Interviewer: The target is the sea anemone phospholipase A2 A2-actitoxin-Cgg2a: GVWQFAYMIAKYTGRNPLDYWGYGCWCGLGGKGNPVDAVDRCCYVHDVCYNSITQGPRPTCSRIAPYHKNYYFTGKKCSTGWLTSKCGRAICACDIAAVKCFRRNHFNKKYRLYKKNIC

The starting binder is: GALSKDDPDFEAALLLSIRENSGKKAPKMIRKAKKLLKRLENADEDTFNEKMKEFQEENKEDLGGAAAFFI

This is the structural model for those sequences.
């Protein structure tokens, strides 16, 4: 769910997770156009990841599950076993990948709340 | 995000996050969120993003874990 994702962003980047809301063309809501930088590409890939587990005839997750479904993790590993569901593990994998991507890439303040008509 | 502001599931996702993560403040925050979304139903994406960020910043304490929805 969103609070696990935000917690990981804060812990592993040291950055306020809200800085990503509306960053570039792909972070936060939906998206279109070409990502403006590497961080924005992290968000694009994260969106594709959520789509891959929520779409299709037999999706792993409901469309809203990524935003409320709980999962567990230790360090940079998603927990497995009876305490997690298949959907929860899938969301966790998407979120962990995005957090690692955010951590290794430079955050450009000029792309915060970026104007979407340019995308 | 996979959900856009116009996605019919967007409001459901936000309100469910508030219900699950705002504790005793959830009824108040749900009412405020519904009112905000109604005010923004015709807003362009840039105005929507800014107003949602303002909402999070103004209500962060009452939103609790739901403040993370704005990621």
């Amino acid at each position: 769910g969103v609070w696990q994702f935000a917690y990981m962003i804060a812990k592993y980047t040291g950055r306020n997770p809200l800085d990503y809301w509306g960053y570039g063309c792909w972070c936060g809501l939906g998206g279109k156009g070409n990502p403006v930088d590497a961080v924005d590409r992290c968000c694009y890939v994260h969106d594709v990841c959520y789509n891959s587990i929520t779409q299709g005839p037999r999706p792993t997750c409901s469309r809203i599950a990524p935003y409320h479904k709980n999962y567990y993790f230790t360090g940079k590993k998603c927990s497995t076993g009876w305490l997690t569901s298949k959907c929860g593990r899938a969301i966790c994998a998407c979120d962990i990948a995005a957090v690692k991507c955010f951590r290794r890439n430079h955050f450009n303040k000029k792309y915060r709340l970026y104007k979407k008509n340019i995308c | 995000g996979a959900l856009s502001k116009d996605d019919p599931d967007f409001e459901a996702a936000l309100l469910l996050s508030i219900r699950e993560n705002s504790g005793k403040k959830a009824p108040k925050m749900i009412r405020k969120a519904k009112k905000l979304l109604k005010r923004l139903e015709n807003a362009d994406e840039d105005t929507f993003n800014e107003k949602m960020k303002e909402f999070q910043e103004e209500n962060k304490e009452d939103l609790g874990g739901a403040a993370a929805f704005f990621i």

How does it sit?

Designer: The binder's opening loop lies along target G28 and G30, while its D7 and D9 form salt bridges with target R63. Its first helix covers target I64, Y67 and H68, its third runs past L29, W21, L18 and K116, and its tail reaches the target's N-terminal helix. All structures and binding outcomes here are computed, not measured.

Interviewer: That design is our template, which each step modifies. Binder K5 grazes target L29. Is K5D predicted to enhance binding?

Designer: No, it reduces predicted binding, and no reliable pose emerges. Charge reversal may matter, but so faint a contact explains little. K5 stays.

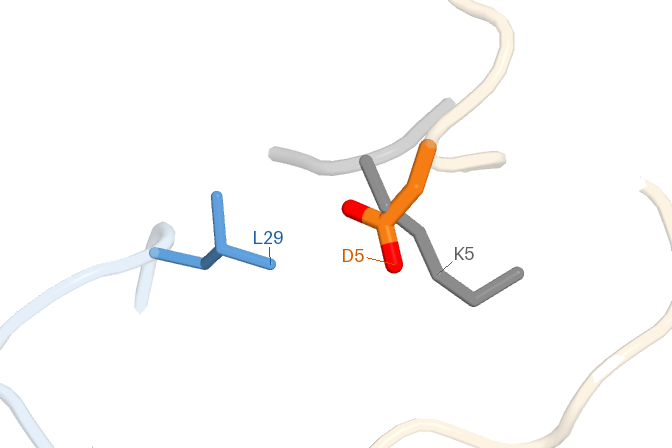
K5D overlaid on the earlier pose near target L29, with the old side chain gray, the new one orange and target residues blue. The close-ups each come from a single predicted structure, whose polar contacts are dashed; the description keeps to bonds found in a majority of the models.

Interviewer: Next come L3Q, K5G and A13Y. Binder L3 shares a backbone hydrogen bond with target G30 and touches Y67, K5 skims L29, and A13 nestles against I64 and Y67. Is predicted affinity intact?

Designer: No, it drops, and the placement becomes uncertain. Tyrosine may crowd the alanine's site, or glutamine may suit Y67 poorly, but no replacement can be singled out. None is kept.

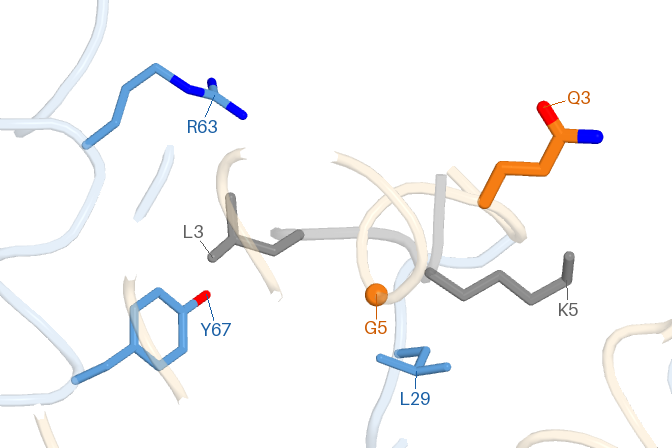
L3Q and K5G overlaid on the earlier pose, with target L29, R63 and Y67.

Interviewer: Binder L36, in the second helix, has no lasting target contact, while Q56 meets target L18. With L36F and Q56L, does the modelled binder hold on as well?

Designer: Yes, and far better, so this becomes the template. F36 makes no lasting contact either, and L56 meets L18. Binder E20 gains a hydrogen bond to target H68, while the tail loses some contacts. Pairing two leucines plausibly buries nonpolar surface, though F36 could help the fold.

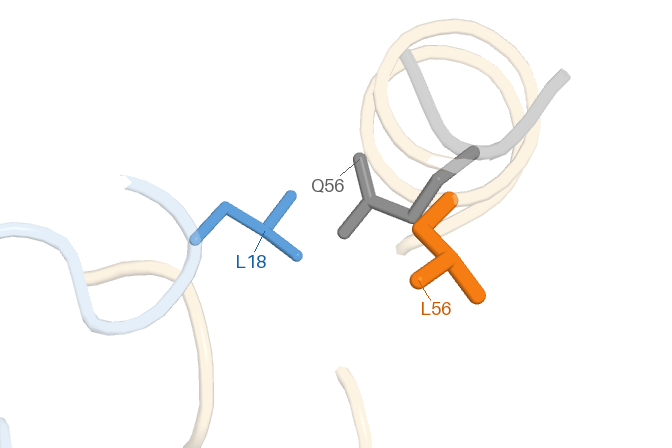
Q56L beside target L18.

Interviewer: Binder G1 hydrogen-bonds through its backbone to target G28, G30 and D47, and E57 rests on L18. Do G1K and E57L damage the predicted interface?

Designer: Yes, binding likely suffers, and the template stands. L57 still meets L18, but K1 trades those bonds for one to target N51, and binder A2 loses its backbone bond to Y67. Glycine may allow a closer approach, though E57L could contribute.

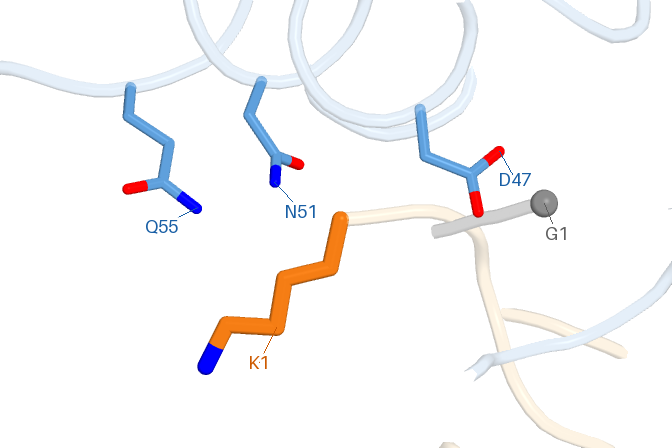
G1K near target D47, N51 and Q55, with the old binder overlaid on the new pose.

Interviewer: Binder A13 lies against target I64 and Y67. Does A13E enhance computed binding?

Designer: No, it falls sharply, with no dependable pose. This snug, nonpolar site probably accepts neither bulk nor charge, which would also fit the variant containing A13Y. Alanine stays.

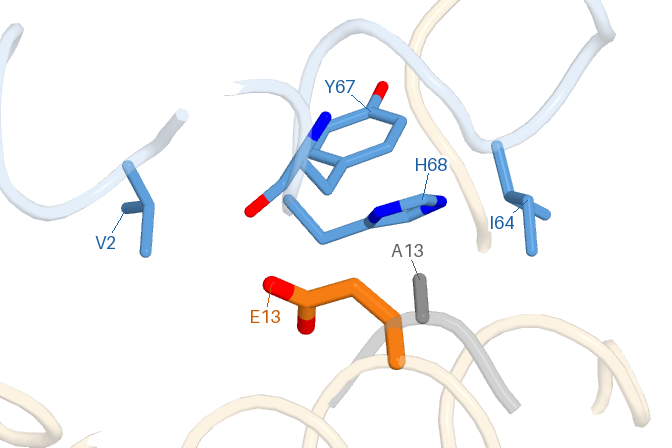
A13E among target V2, I64, Y67 and H68.

Interviewer: Binder F48 leans on target L29. Does F48E leave predicted affinity intact?

Designer: No, it drops steeply, and the binder cannot be placed with confidence. A carboxylate is presumably a poor substitute for an aromatic ring covering leucine. F48 stays.

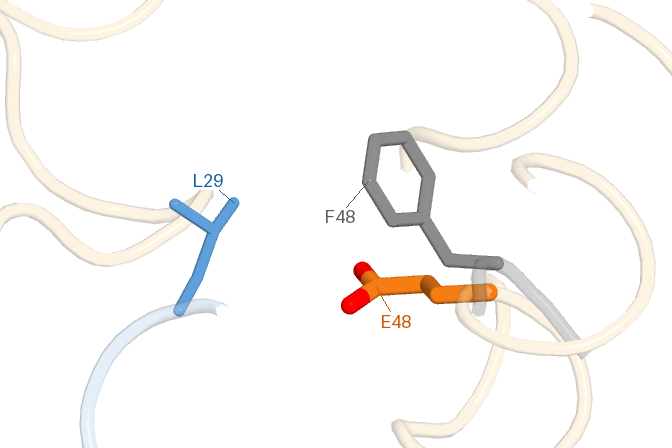
F48E beside target L29.

Interviewer: Binder D7 forms a salt bridge with target R63, and E45 lies along K116. With D7E and E45D, is the modelled hold as good?

Designer: No, it holds less well, so both are dropped. E7 loses the bridge and D45 hardly reaches K116, although binder F70 gains target A6 and P17. The charges are unchanged, so side-chain length probably matters at one or both sites.

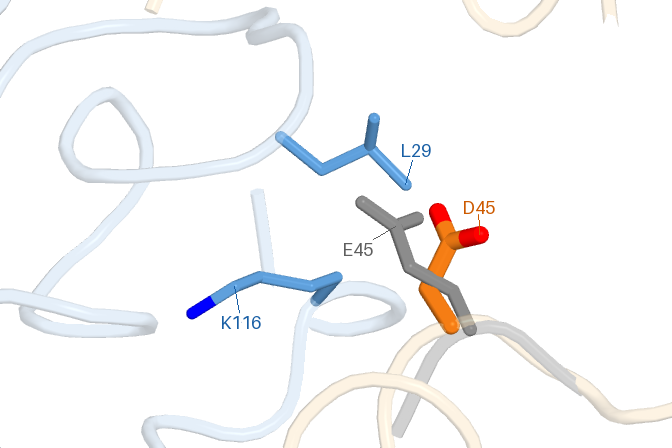
E45D with target L29 and K116.

Interviewer: Binder A12 only brushes target I64. Does A12D damage the predicted interface?

Designer: No, binding likely holds. D12 brushes I64 too, and at this edge its charge can probably stay in water. Without a gain, the template keeps alanine.

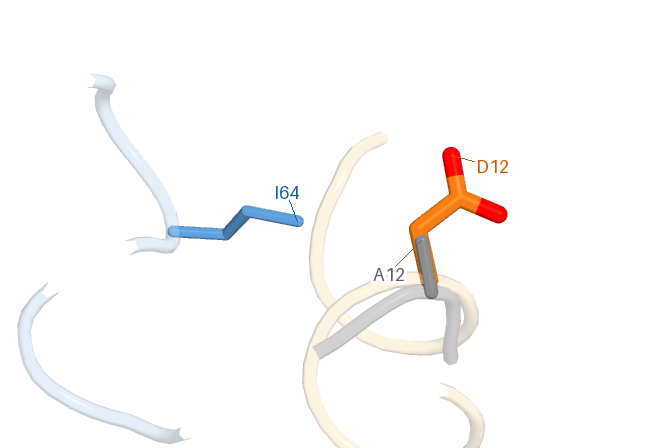
A12D near target I64.

Interviewer: Binder D46 touches target K115 and hydrogen-bonds to the K116 backbone. Is D46E expected to enhance binding?

Designer: No, it greatly reduces predicted binding, so D46 stays. E46 still touches K115 but loses the hydrogen bond, and binder E45 loses K116, although E50 gains target L113. The extra methylene probably carries the carboxylate past its backbone partner.

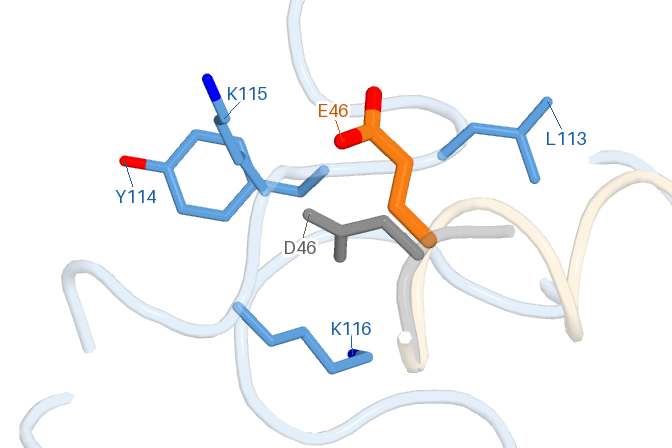
D46E beside target L113, Y114, K115 and K116.

Interviewer: In the template's tail, F70 now just skims target N16 and L18. Does F70P leave computed affinity intact?

Designer: It actually increases, giving a new template. P70 settles against target Y7 and A10, and binder I71 gains R15. Proline restricts the backbone and may steady the tail against that helix.

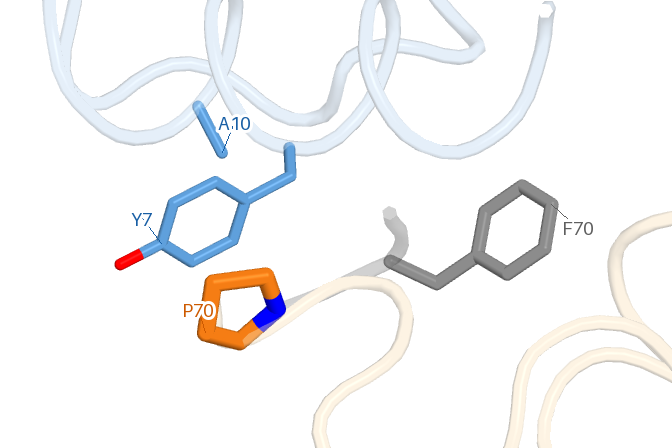
F70P near target Y7 and A10, with the old binder overlaid on the new pose.

Interviewer: Binder L63, in the third helix, contacts target W3. Does the L63M variant hold on as well in the prediction?

Designer: Yes, about as well. M63 keeps W3 and adds a backbone hydrogen bond to it. In the tail, A68 and F69 gain contacts while P70 and I71 lose some, perhaps an even trade. The template keeps leucine.

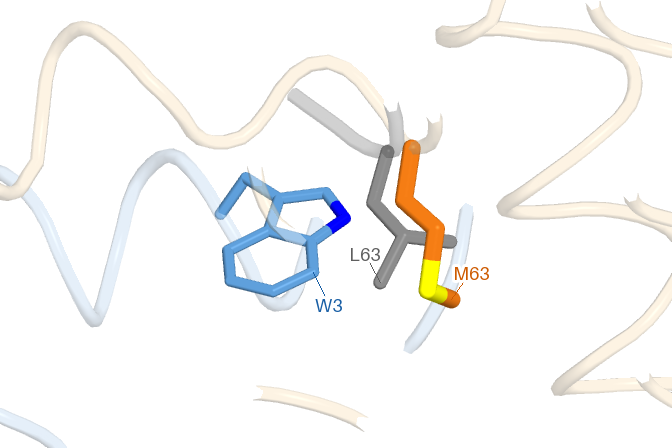
L63M against target W3.

Interviewer: Binder E20 now lightly touches target H68 and N70, and L56 contacts W3 and L18. Do E20Y and L56M damage the modelled interface?

Designer: No, binding likely holds, but neither is adopted. Y20 rests on H68 and M56 adds target W21, while binder I71 loses A10 and R15. Methionine seems to preserve the nonpolar character at 56.

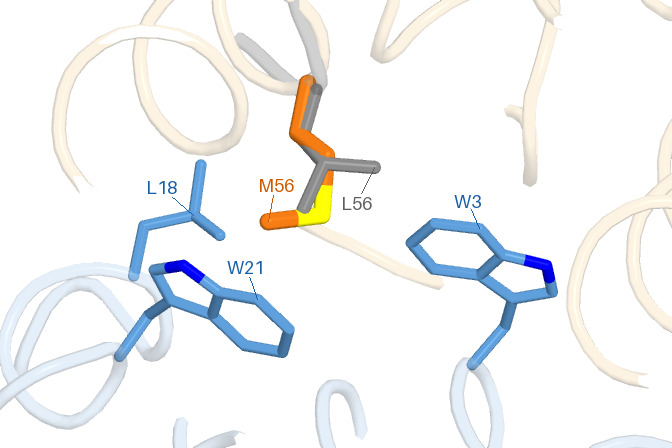
L56M with target W3, L18 and W21.

Interviewer: Binder L14 and S22, in the first helix, lack stable target contacts, while I71 touches A10, R15, N16 and P17. Do L14F, S22A and I71V enhance predicted binding?

Designer: Yes, and all three enter the template. F14 and A22 stay off the interface, and V71 keeps only R15 and N16. Binder S17 gains a hydrogen bond to target W3, while L3 loses R63 and P70 loses Y7. The contacts don't readily explain the gain; a steadier helix might.

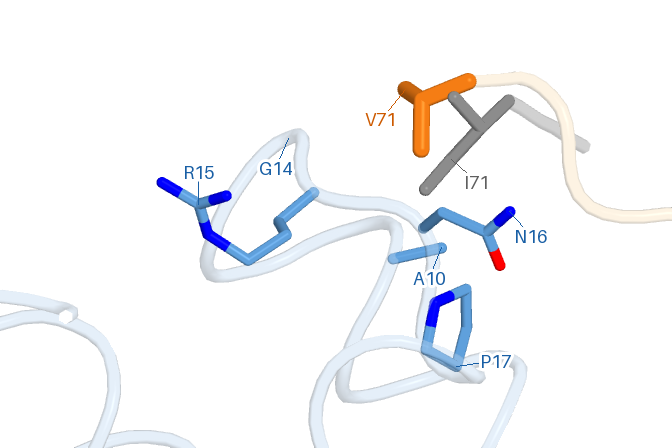
I71V near target A10, G14, R15, N16 and P17.

Interviewer: Binder F69 sits against target A6, P17 and L18. Does F69L leave predicted affinity intact?

Designer: Yes, it is about the same, although L69 has no persistent contact. That suggests the ring contributes little. The template is unchanged.

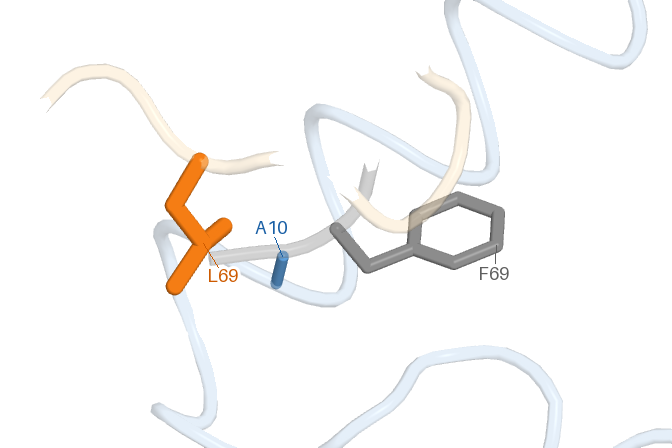
F69L near target A10, with the old binder overlaid on the new pose.

Interviewer: Binder L3 makes backbone hydrogen bonds to target G30 and Y67 and leans on the latter, while E45 lies along K116. With L3M and E45I, is the computed hold as good?

Designer: Yes, about as good, and the template stands. M3 loses only the bond to Y67, and I45 still meets K116, so charge at 45 may be dispensable. Binder N49 now engages target W21 through its side chain rather than its backbone.

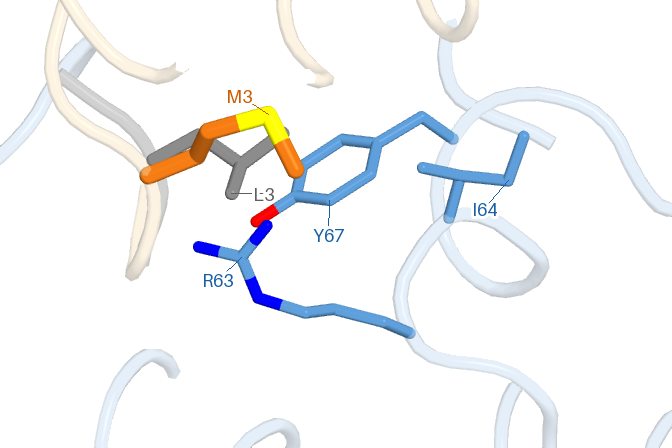
L3M with target R63, I64 and Y67.

Interviewer: Binder A2 has a backbone hydrogen bond to target Y67, and E20 grazes H68 and N70. Do A2P and E20N damage the predicted interface?

Designer: No, binding likely benefits, and both are kept. P2 gives up that bond but fits against target D47, Y50 and N51. N20 hydrogen-bonds to the H68 side chain and backbone and, through its own backbone, to N70, which binder N21 also bonds. A stiffer loop, a compact amide that both donates and accepts bonds, or the two together could be responsible.

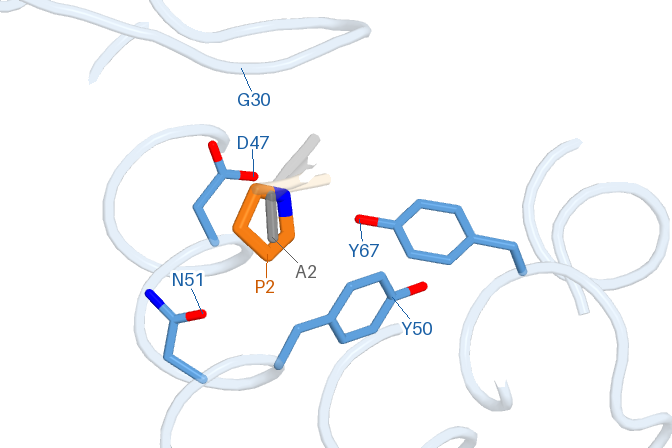
A2P with target G30, D47, Y50, N51 and Y67.

Interviewer: Which design is best overall?

Designer: That last template, with a confidently modelled interface and far better predicted binding than the start. It carries A2P, L14F, E20N, S22A, L36F, Q56L, F70P and I71V: GPLSKDDPDFEAAFLLSIRNNAGKKAPKMIRKAKKFLKRLENADEDTFNEKMKEFLEENKEDLGGAAAFPV

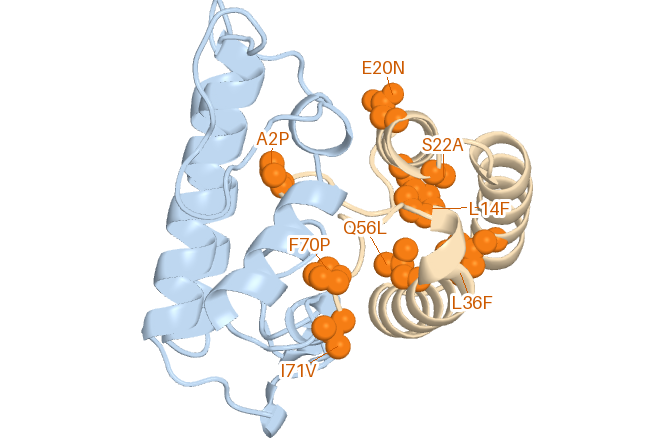
The final complex, target pale blue and binder pale orange, with side chains that differ from the start as orange spheres.

Interviewer: What does this target want from a binder?

Designer: The predictions favor a small residue at binder 13 against target I64 and Y67, a hydrophobic one like F48 over L29, aspartate at 46 for the K116 backbone, and proline at 70 near A10. On evidence from combined replacements, they also favor glycine and proline at 1 and 2, aspartate at 7 for target R63, asparagine at 20 for H68, and a nonpolar residue at 56 against L18. Binder positions 12, 63 and 69 appear more tolerant. The predictions argue against acids at 5, 13 and 48, and against lengthening an aspartate that already reaches its partner.